Nanobody design against a Chloroflexaceae ferredoxin subunit

The target is the non-heme iron oxygenase ferredoxin subunit from a Chloroflexaceae bacterium, possibly one domain of it.

Target sequence: MSPVRVASVADVPEGSAHTVEVNGHTIVIVHAGGAFYALDNTCSHADASLGEGEVDSDEMTIECPLHGSLFSLETGKPRTLPAYEPVATYPVTIENGELFVEYSD

Starting nanobody, numbered sequentially along the chain: QVQLVESGGALVQPGGSLRLSCAASGFTIKNQNVRWYRQAPGKEREWVAGMQDNGIYPSYEDSVKGRFTISRDDARNTVYLQMNSLKPEDTAVYYCNVQLIDPYWGQGTQVTVSS

Predicted complex (target, then binder):
Amino acid sequence: MSPVRVASVADVPEGSAHTVEVNGHTIVIVHAGGAFYALDNTCSHADASLGEGEVDSDEMTIECPLHGSLFSLETGKPRTLPAYEPVATYPVTIENGELFVEYSD
Amino acid sequence: QVQLVESGGALVQPGGSLRLSCAASGFTIKNQNVRWYRQAPGKEREWVAGMQDNGIYPSYEDSVKGRFTISRDDARNTVYLQMNSLKPEDTAVYYCNVQLIDPYWGQGTQVTVSS
């Protein structure tokens, strides 16, 4: 799998989320807790954009804006109902101030 | 067995400095994101500082920005937090955290800032 450049580090400040399209698939890049995470952008419970949700660096979660489910940034697993299925996560790397995602579909 | 051991916490006067260490064993911190959290009595744990596994872009909670510096020594398998210009509100137990699939936490080290 070749990593795909998705954003610059400057585009995603700490505490923010940035959505990008990779091969027709929308993922969210989240800067939290001093690190970058990549997840599927669509909440597993509802047709909502996680990139519109609140990032919490204390708990390392992102909140689905429609029903408030909290998803772990590190695992994609929901921590709260109504979501009960995880969202996919992808490895993120940094090269020369640019963010890359290992996307495999 | 995975273990994180924090050290360096002490009683210090306002305006003082401390350097916290977090030694990891049973795994390597290379290629892992590292973070410091703190918990004051009666308060929830809060994120303080973090650093990406292969990046040079540390991040800090606003109240410590400019005063605290996170660093790592992958060869010594250790994470550091340099704390300068300490204030009474920095009083807390400090925890390092390294996240793989399940979070790993240390036992914590007490920092007390008081005259």
């Amino acid at each position: 799998m070749s990593p795909v450049r998705v954003a610059s580090v400057a585009d995603v400040p700490e505490g923010s989320a940035h959505t990008v399209e990779v091969n027709g698939h929308t993922i969210v890049i989240v800067h939290a807790g001093g690190a970058f995470y990549a997840l599927d952008n669509t909440c597993s419970h509802a047709d909502a954009s996680l990139g519109e949700g609140e990032v919490d660096s204390d708990e390392m979660t992102i909140e689905c804006p429609l029903h408030g489910s909290l998803f772990s940034l590190e695992t994609g697993k929901p921590r709260t109902l109504p979501a009960y299925e995880p969202v996919a996560t992808y490895p993120v790397t940094i090269e020369n101030g640019e963010l890359f995602v290992e996307y495999s579909d | 067995q995975v273990q994180l051991v924090e050290s360096g916490g002490a009683l210090v006067q306002p305006g003082g400095s401390l350097r916290l260490s977090c030694a990891a064993s049973g795994f390597t911190i290379k290629n892992q994101n590292v973070r410091w959290y703190r918990q004051a009595p009666g308060k929830e744990r809060e994120w303080v500082a973090g650093m990406q596994d292969n990046g040079i872009y540390p991040s800090y909670e606003d109240s410590v920005k400019g005063r605290f510096t996170i660093s790592r020594d992958d060869a010594r398998n250790t994470v550091y937090l340099q704390m300068n210009s300490l204030k009474p509100e920095d009083t807390a137990v400090y925890y390092c955290n390294v996240q793989l699939i399940d979070p790993y936490w240390g036992q914590g080290t007490q920092v007390t800032v008081s005259s």

All structures and binding outcomes here are computed predictions, and none comes from an assay.

The first step is Q99F, which according to the structural model increases binding. In the binder's CDR3, Gln99 hydrogen-bonds to target Glu74 and rests against it. Phe99 gives up the bond but covers both Glu74 and Thr75, so broader packing seems to be worth more here. This variant becomes the incumbent.

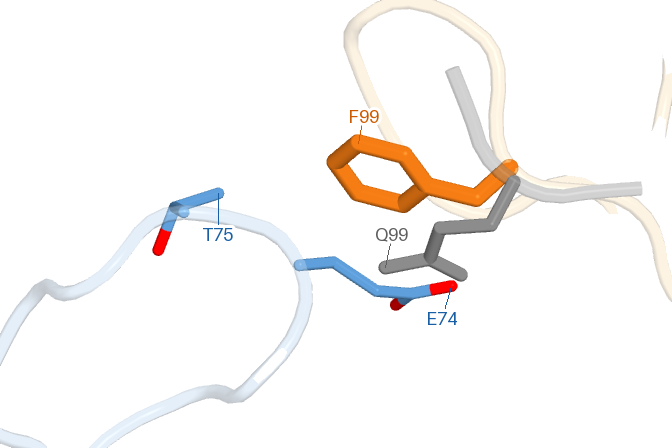
Q99F beside target Glu74 and Thr75, with the old side chain gray, the new one orange and target residues blue. The close-ups each come from a single predicted structure, whose polar contacts are dashed; the text goes by what most predictions agree on, which may be fewer bonds.

Against the target, the G55S + D102E form is predicted to perform better than the incumbent. Ser55 in CDR2 grazes target Ile94, where glycine made no steady contact, and binder Gln52 gains a hydrogen bond to the backbone of target Val92. CDR3 position 102 has no lasting contact as either acid. Neither change can be credited alone, and both are carried forward.

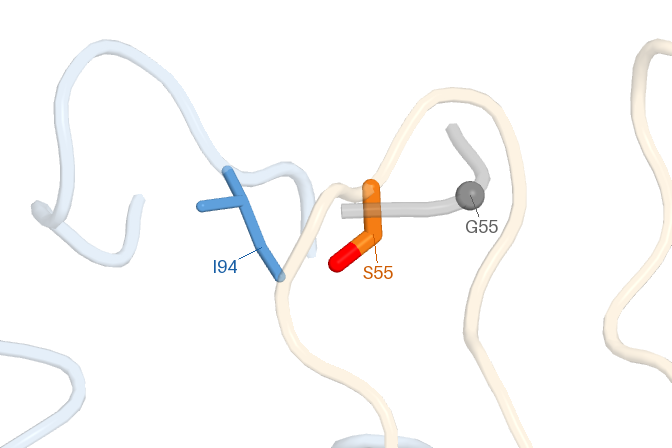
G55S near target Ile94.

Modelled engagement by the K30Y variant persists about unchanged. Neither lysine nor tyrosine at this CDR1 position holds a target contact. Elsewhere, binder Glu44 no longer sits close to the like charge of target Glu59, to no evident benefit. The incumbent stays.

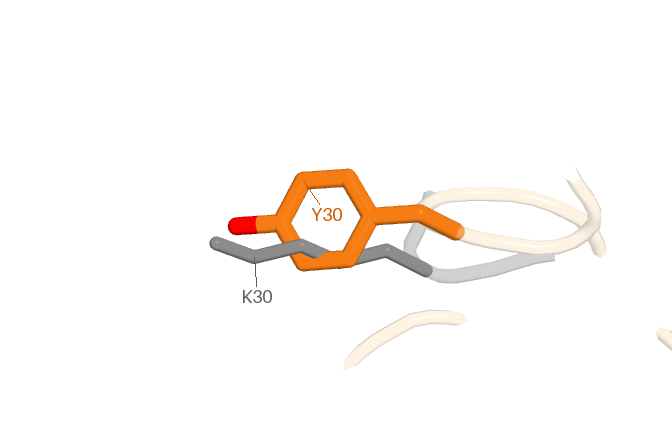
K30Y, with no target residue close enough to draw.

With N33P + I101D, the binder is expected to hold the target about as firmly. Pro33 in CDR1 lies against target Ala35 as asparagine did, and CDR3 position 101 stays out of contact. The bond from binder Gln52 to target Val92 disappears at no apparent cost. The pair is not kept.

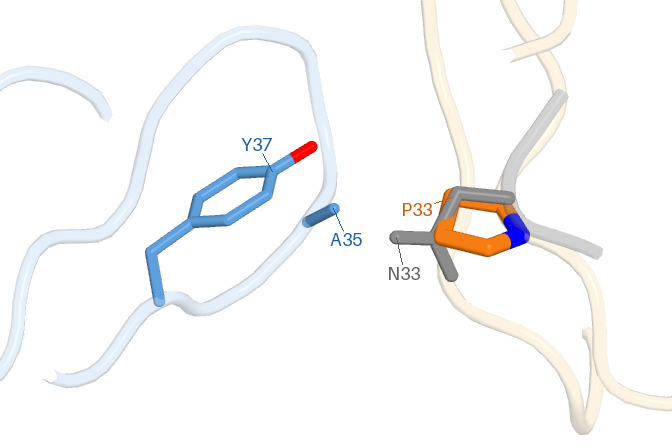
N33P with target Ala35 and Tyr37.

The next step makes two changes, G50H + M51T, and the predicted outcome is a steep decline. Both original CDR2 residues brush target Gly33 and Gly34, and the variant cannot be placed with confidence. Histidine may be too bulky so close to the target backbone, though the loss of Met51 could also matter.

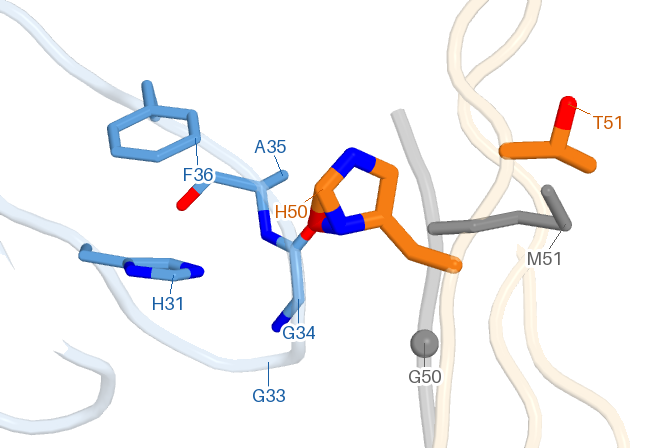
G50H + M51T with target His31 and Gly33 through Phe36.

According to the model, P58A leaves binding essentially unaffected. Neither residue at this CDR2 position makes steady contact. Neighbouring binder Ser59 gains a hydrogen bond to the backbone of target Gly34, without a clear advantage, and proline stays.

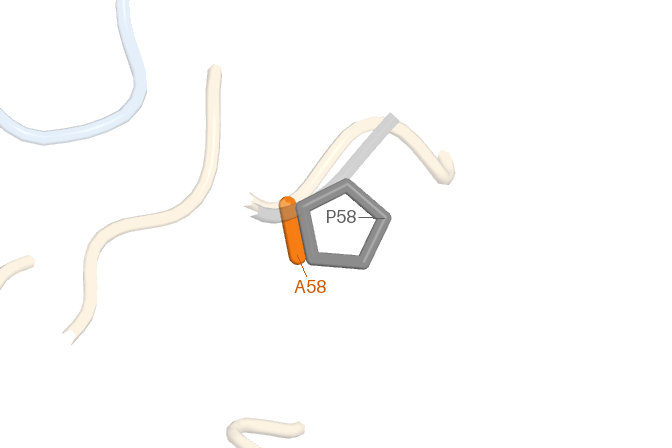
P58A, with no target residue near enough to show.

The G50M + F99Y form is predicted to perform far worse than the incumbent. No reliable binding arrangement emerges. Methionine adds bulk where binder Gly50 skims target Gly33 and Gly34, while tyrosine adds a hydroxyl to the ring lying on target Glu74 and Thr75. This step cannot separate the two effects.

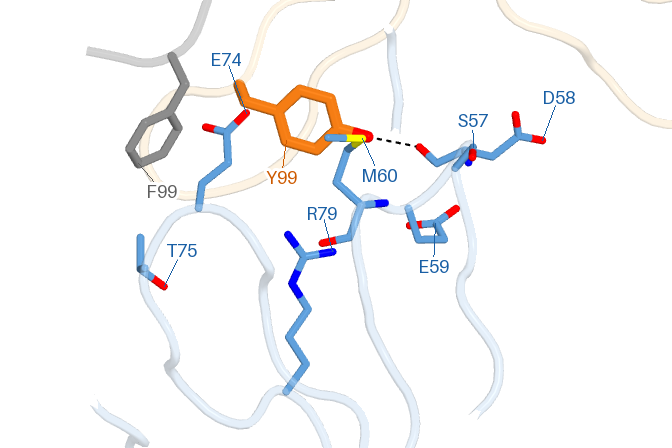
F99Y among target residues including Met60, Glu74, Thr75 and Arg79.

Computed engagement by the D53N variant wanes. The change removes a negative charge from CDR2, but neither side chain touches the target consistently, so the contacts do not explain the loss. Asp53 is retained.

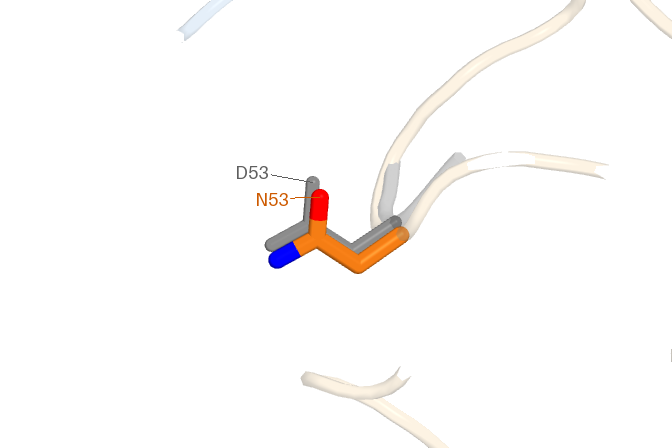
D53N, with no target residue within drawing range.

With Q52R + S55L, the binder is expected to hold the target far less firmly. Binder Gln52 packs against target Ala35 and Ile94, bonds backbone to backbone with Gly34, and hydrogen-bonds to the backbones of Phe36 and Val92. Its amide can both donate and accept bonds, a role the longer, charged arginine may be unable to fill. Leucine also enlarges position 55, and the variant's placement is uncertain.

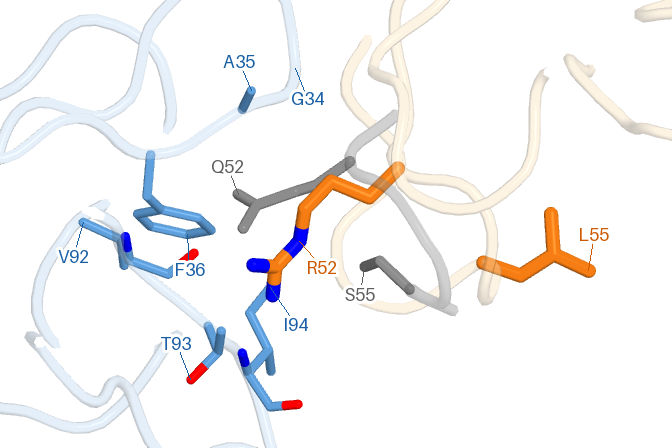
Q52R + S55L laid onto the earlier design's pose, with target Gly34 to Phe36 and Val92 to Ile94.

S55L is then made alone, and the predicted outcome is a decline. Leu55 loses serine's light touch on target Ile94. Binder Gln52 loses its bond to target Val92, while binder Asn33 gains one to the backbone of target Gly33. The complex still forms in the model, which suggests that Arg52 drives much of the previous step's larger loss. Ser55 stays.

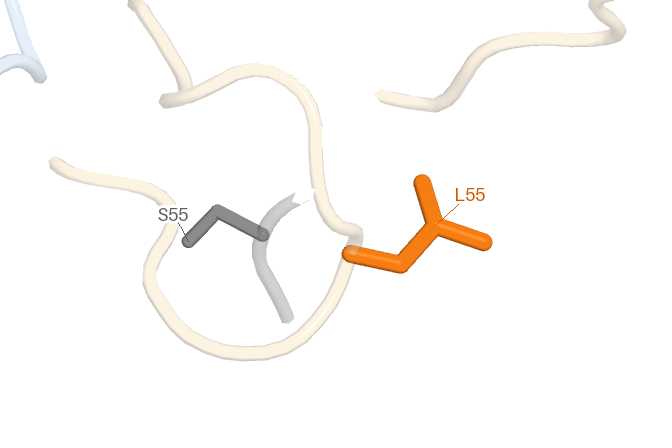
S55L with the old binder laid onto the new pose and no target residue close enough to draw.

According to the model, G50T + M51L sharply decreases binding. The light contacts with target Gly33 and Gly34 give way to a complex with no dependable geometry. Every replacement of binder Gly50 so far shares this result, suggesting there is no room for a side chain, although each comes with a second change.

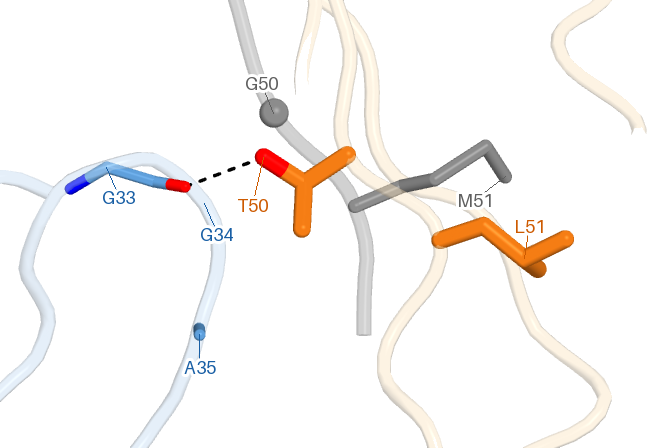
G50T + M51L beside target Gly33, Gly34 and Ala35.

The N33F + S59M form is predicted to perform far worse than the incumbent, and no convincing pose is found. Binder Ser59 rests on target Glu14 and hydrogen-bonds to it and His31, a role methionine lacks the hydroxyl to fill. Phe33 may also crowd target Ala35, so the cause remains open.

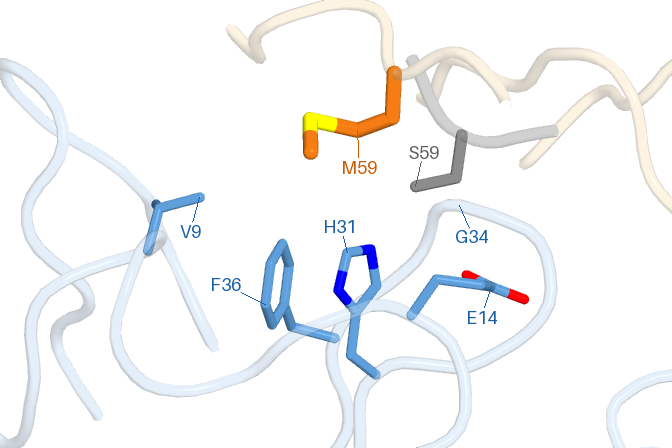
S59M with target Val9, Glu14, His31, Gly34 and Phe36.

Modelled engagement by the R35Y + Y57N variant falls steeply, and its position on the target is unresolved. Arg35 in CDR1 forms a salt bridge with target Glu74, hydrogen-bonds to target Tyr37 and lies against Gly33 and Met60. Tyr57 in CDR2 covers target Val9, Ile94 and Gly97 and bonds to the Gly97 backbone. The pair removes both a complementary charge and a large hydrophobic surface, and either could be decisive.

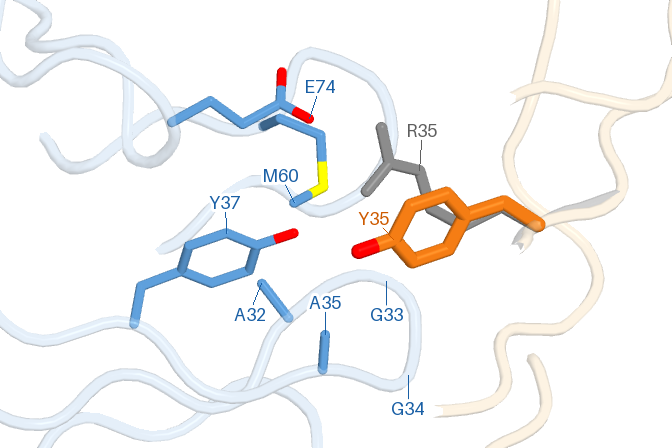
R35Y laid onto the earlier design's pose, with target residues including Gly33, Tyr37, Met60 and Glu74.

With S59T, the binder is expected to hold the target much less firmly. Threonine keeps a hydroxyl that could in principle bond to target Glu14 and His31, yet the model finds no trustworthy pose. The added methyl probably does not fit, implying that size matters here as well as polarity.

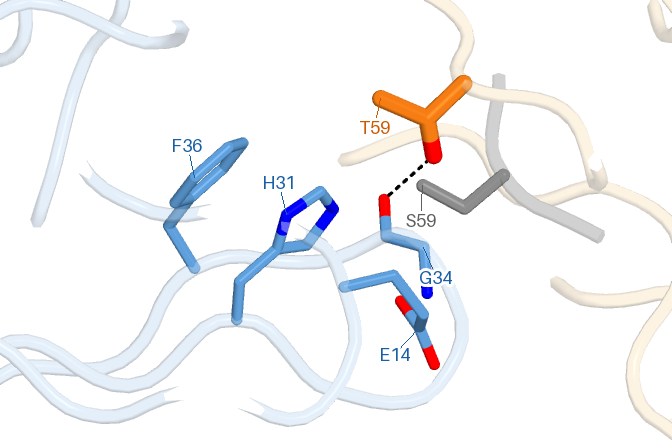
S59T with target Glu14, His31, Gly34 and Phe36.

The next change is F99M, and the predicted outcome is a decline. Met99 still meets target Glu74 but loses Thr75. A flexible hydrophobic chain seems to cover this patch less well than a flat ring, and Phe99 stays.

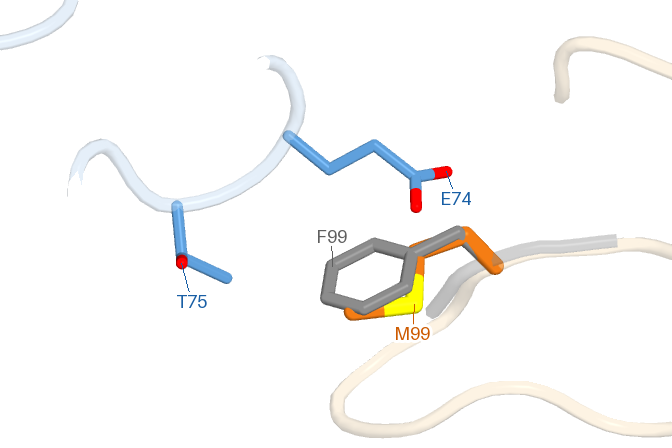
F99M beside target Glu74 and Thr75.

According to the model, Y57Q + F99Y decreases binding. Gln57 keeps none of tyrosine's contacts, Tyr99 reaches only target Glu74, and binder Gln52 loses target Val92 and Ile94. New packing of binder Ile56 on target Phe36 and Ile94, and a bond from binder Arg35 to the target Gly33 backbone, do not compensate. The two changes cannot be weighed separately, but a pose survives with Tyr99, pointing to Met50 as the main problem in G50M + F99Y.

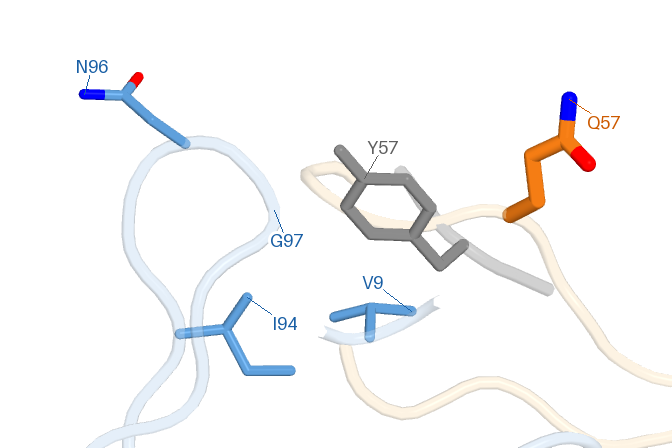
Y57Q with target Val9, Ile94, Asn96 and Gly97.

The S59Y form is predicted to perform far worse than the incumbent. Tyr59 lies against target His31, Gly34 and Phe36 but forfeits both of serine's hydrogen bonds. Binder Tyr57 comes off target Val9 and Ile94, although binder Trp47 gains a bond to the target Gly33 backbone. The ring appears to make room for itself at the expense of better contacts.

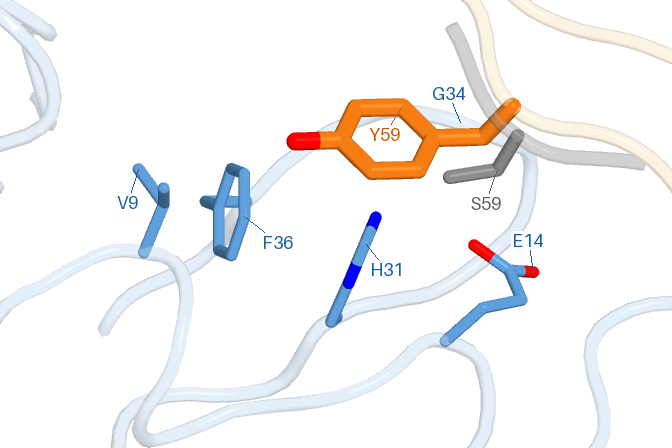
S59Y with target Val9, Glu14, His31, Gly34 and Phe36.

Computed engagement by the Y57D + S59R variant drops sharply, with no credible pose. Aspartate puts a charge where the binder's ring covered hydrophobic target Val9 and Ile94. Arginine might pair with target Glu14, but is probably too large for serine's site. Either change could account for the loss.

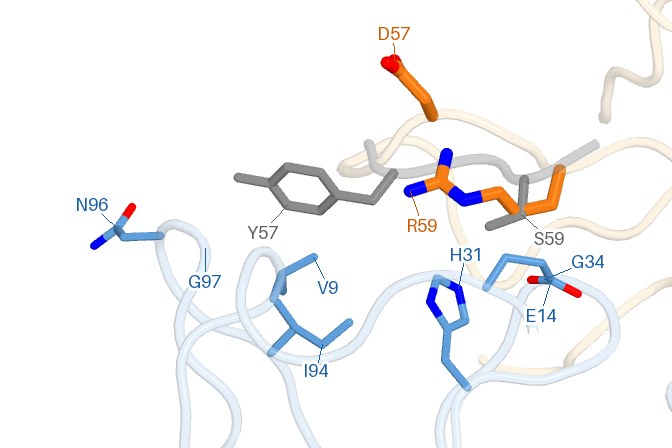
Y57D + S59R with target residues including Val9, Glu14, His31, Ile94 and Gly97.

The best design overall carries G55S + Q99F + D102E. It is predicted to bind far better than the start, with moderate confidence in the interface.

Final sequence: QVQLVESGGALVQPGGSLRLSCAASGFTIKNQNVRWYRQAPGKEREWVAGMQDNSIYPSYEDSVKGRFTISRDDARNTVYLQMNSLKPEDTAVYYCNVFLIEPYWGQGTQVTVSS

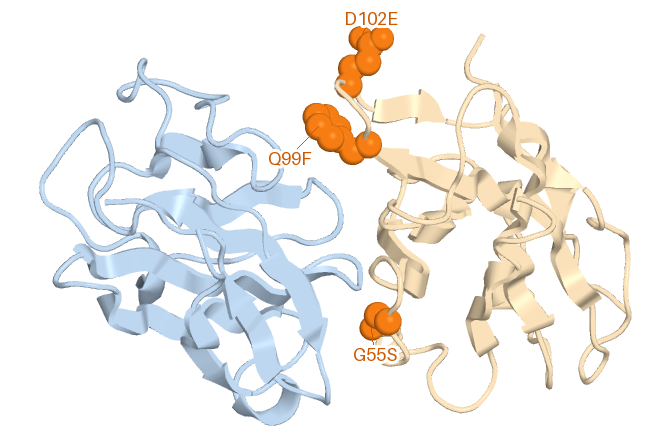
The final complex, with the target pale blue, the binder pale orange and side chains that differ from the start as orange spheres.

For this target, the predictions favor a close-fitting CDR2 flanked by aromatic packing. The binder does best with phenylalanine at 99 over target Glu74 and Thr75, and with a small serine at 59 bonding to target Glu14 and His31. Serine is also preferred to leucine at 55, and aspartate to asparagine at 53. Evidence from paired changes supports keeping binder Gly50 against target Gly33 and Gly34, Gln52 for backbone hydrogen bonds, Tyr57 over target Val9 and Ile94, and a positive Arg35 opposite target Glu74. Binder framework residues Tyr37 and Trp47 pack and hydrogen-bond around target Ser57 and Asp58, but are never varied.

Binder positions 30, 58 and 101 appear more tolerant, as does 33 of proline. The predictions argue against added bulk at 50 or 59, arginine at 52, and trading the ring at 57 for a smaller polar or charged side chain.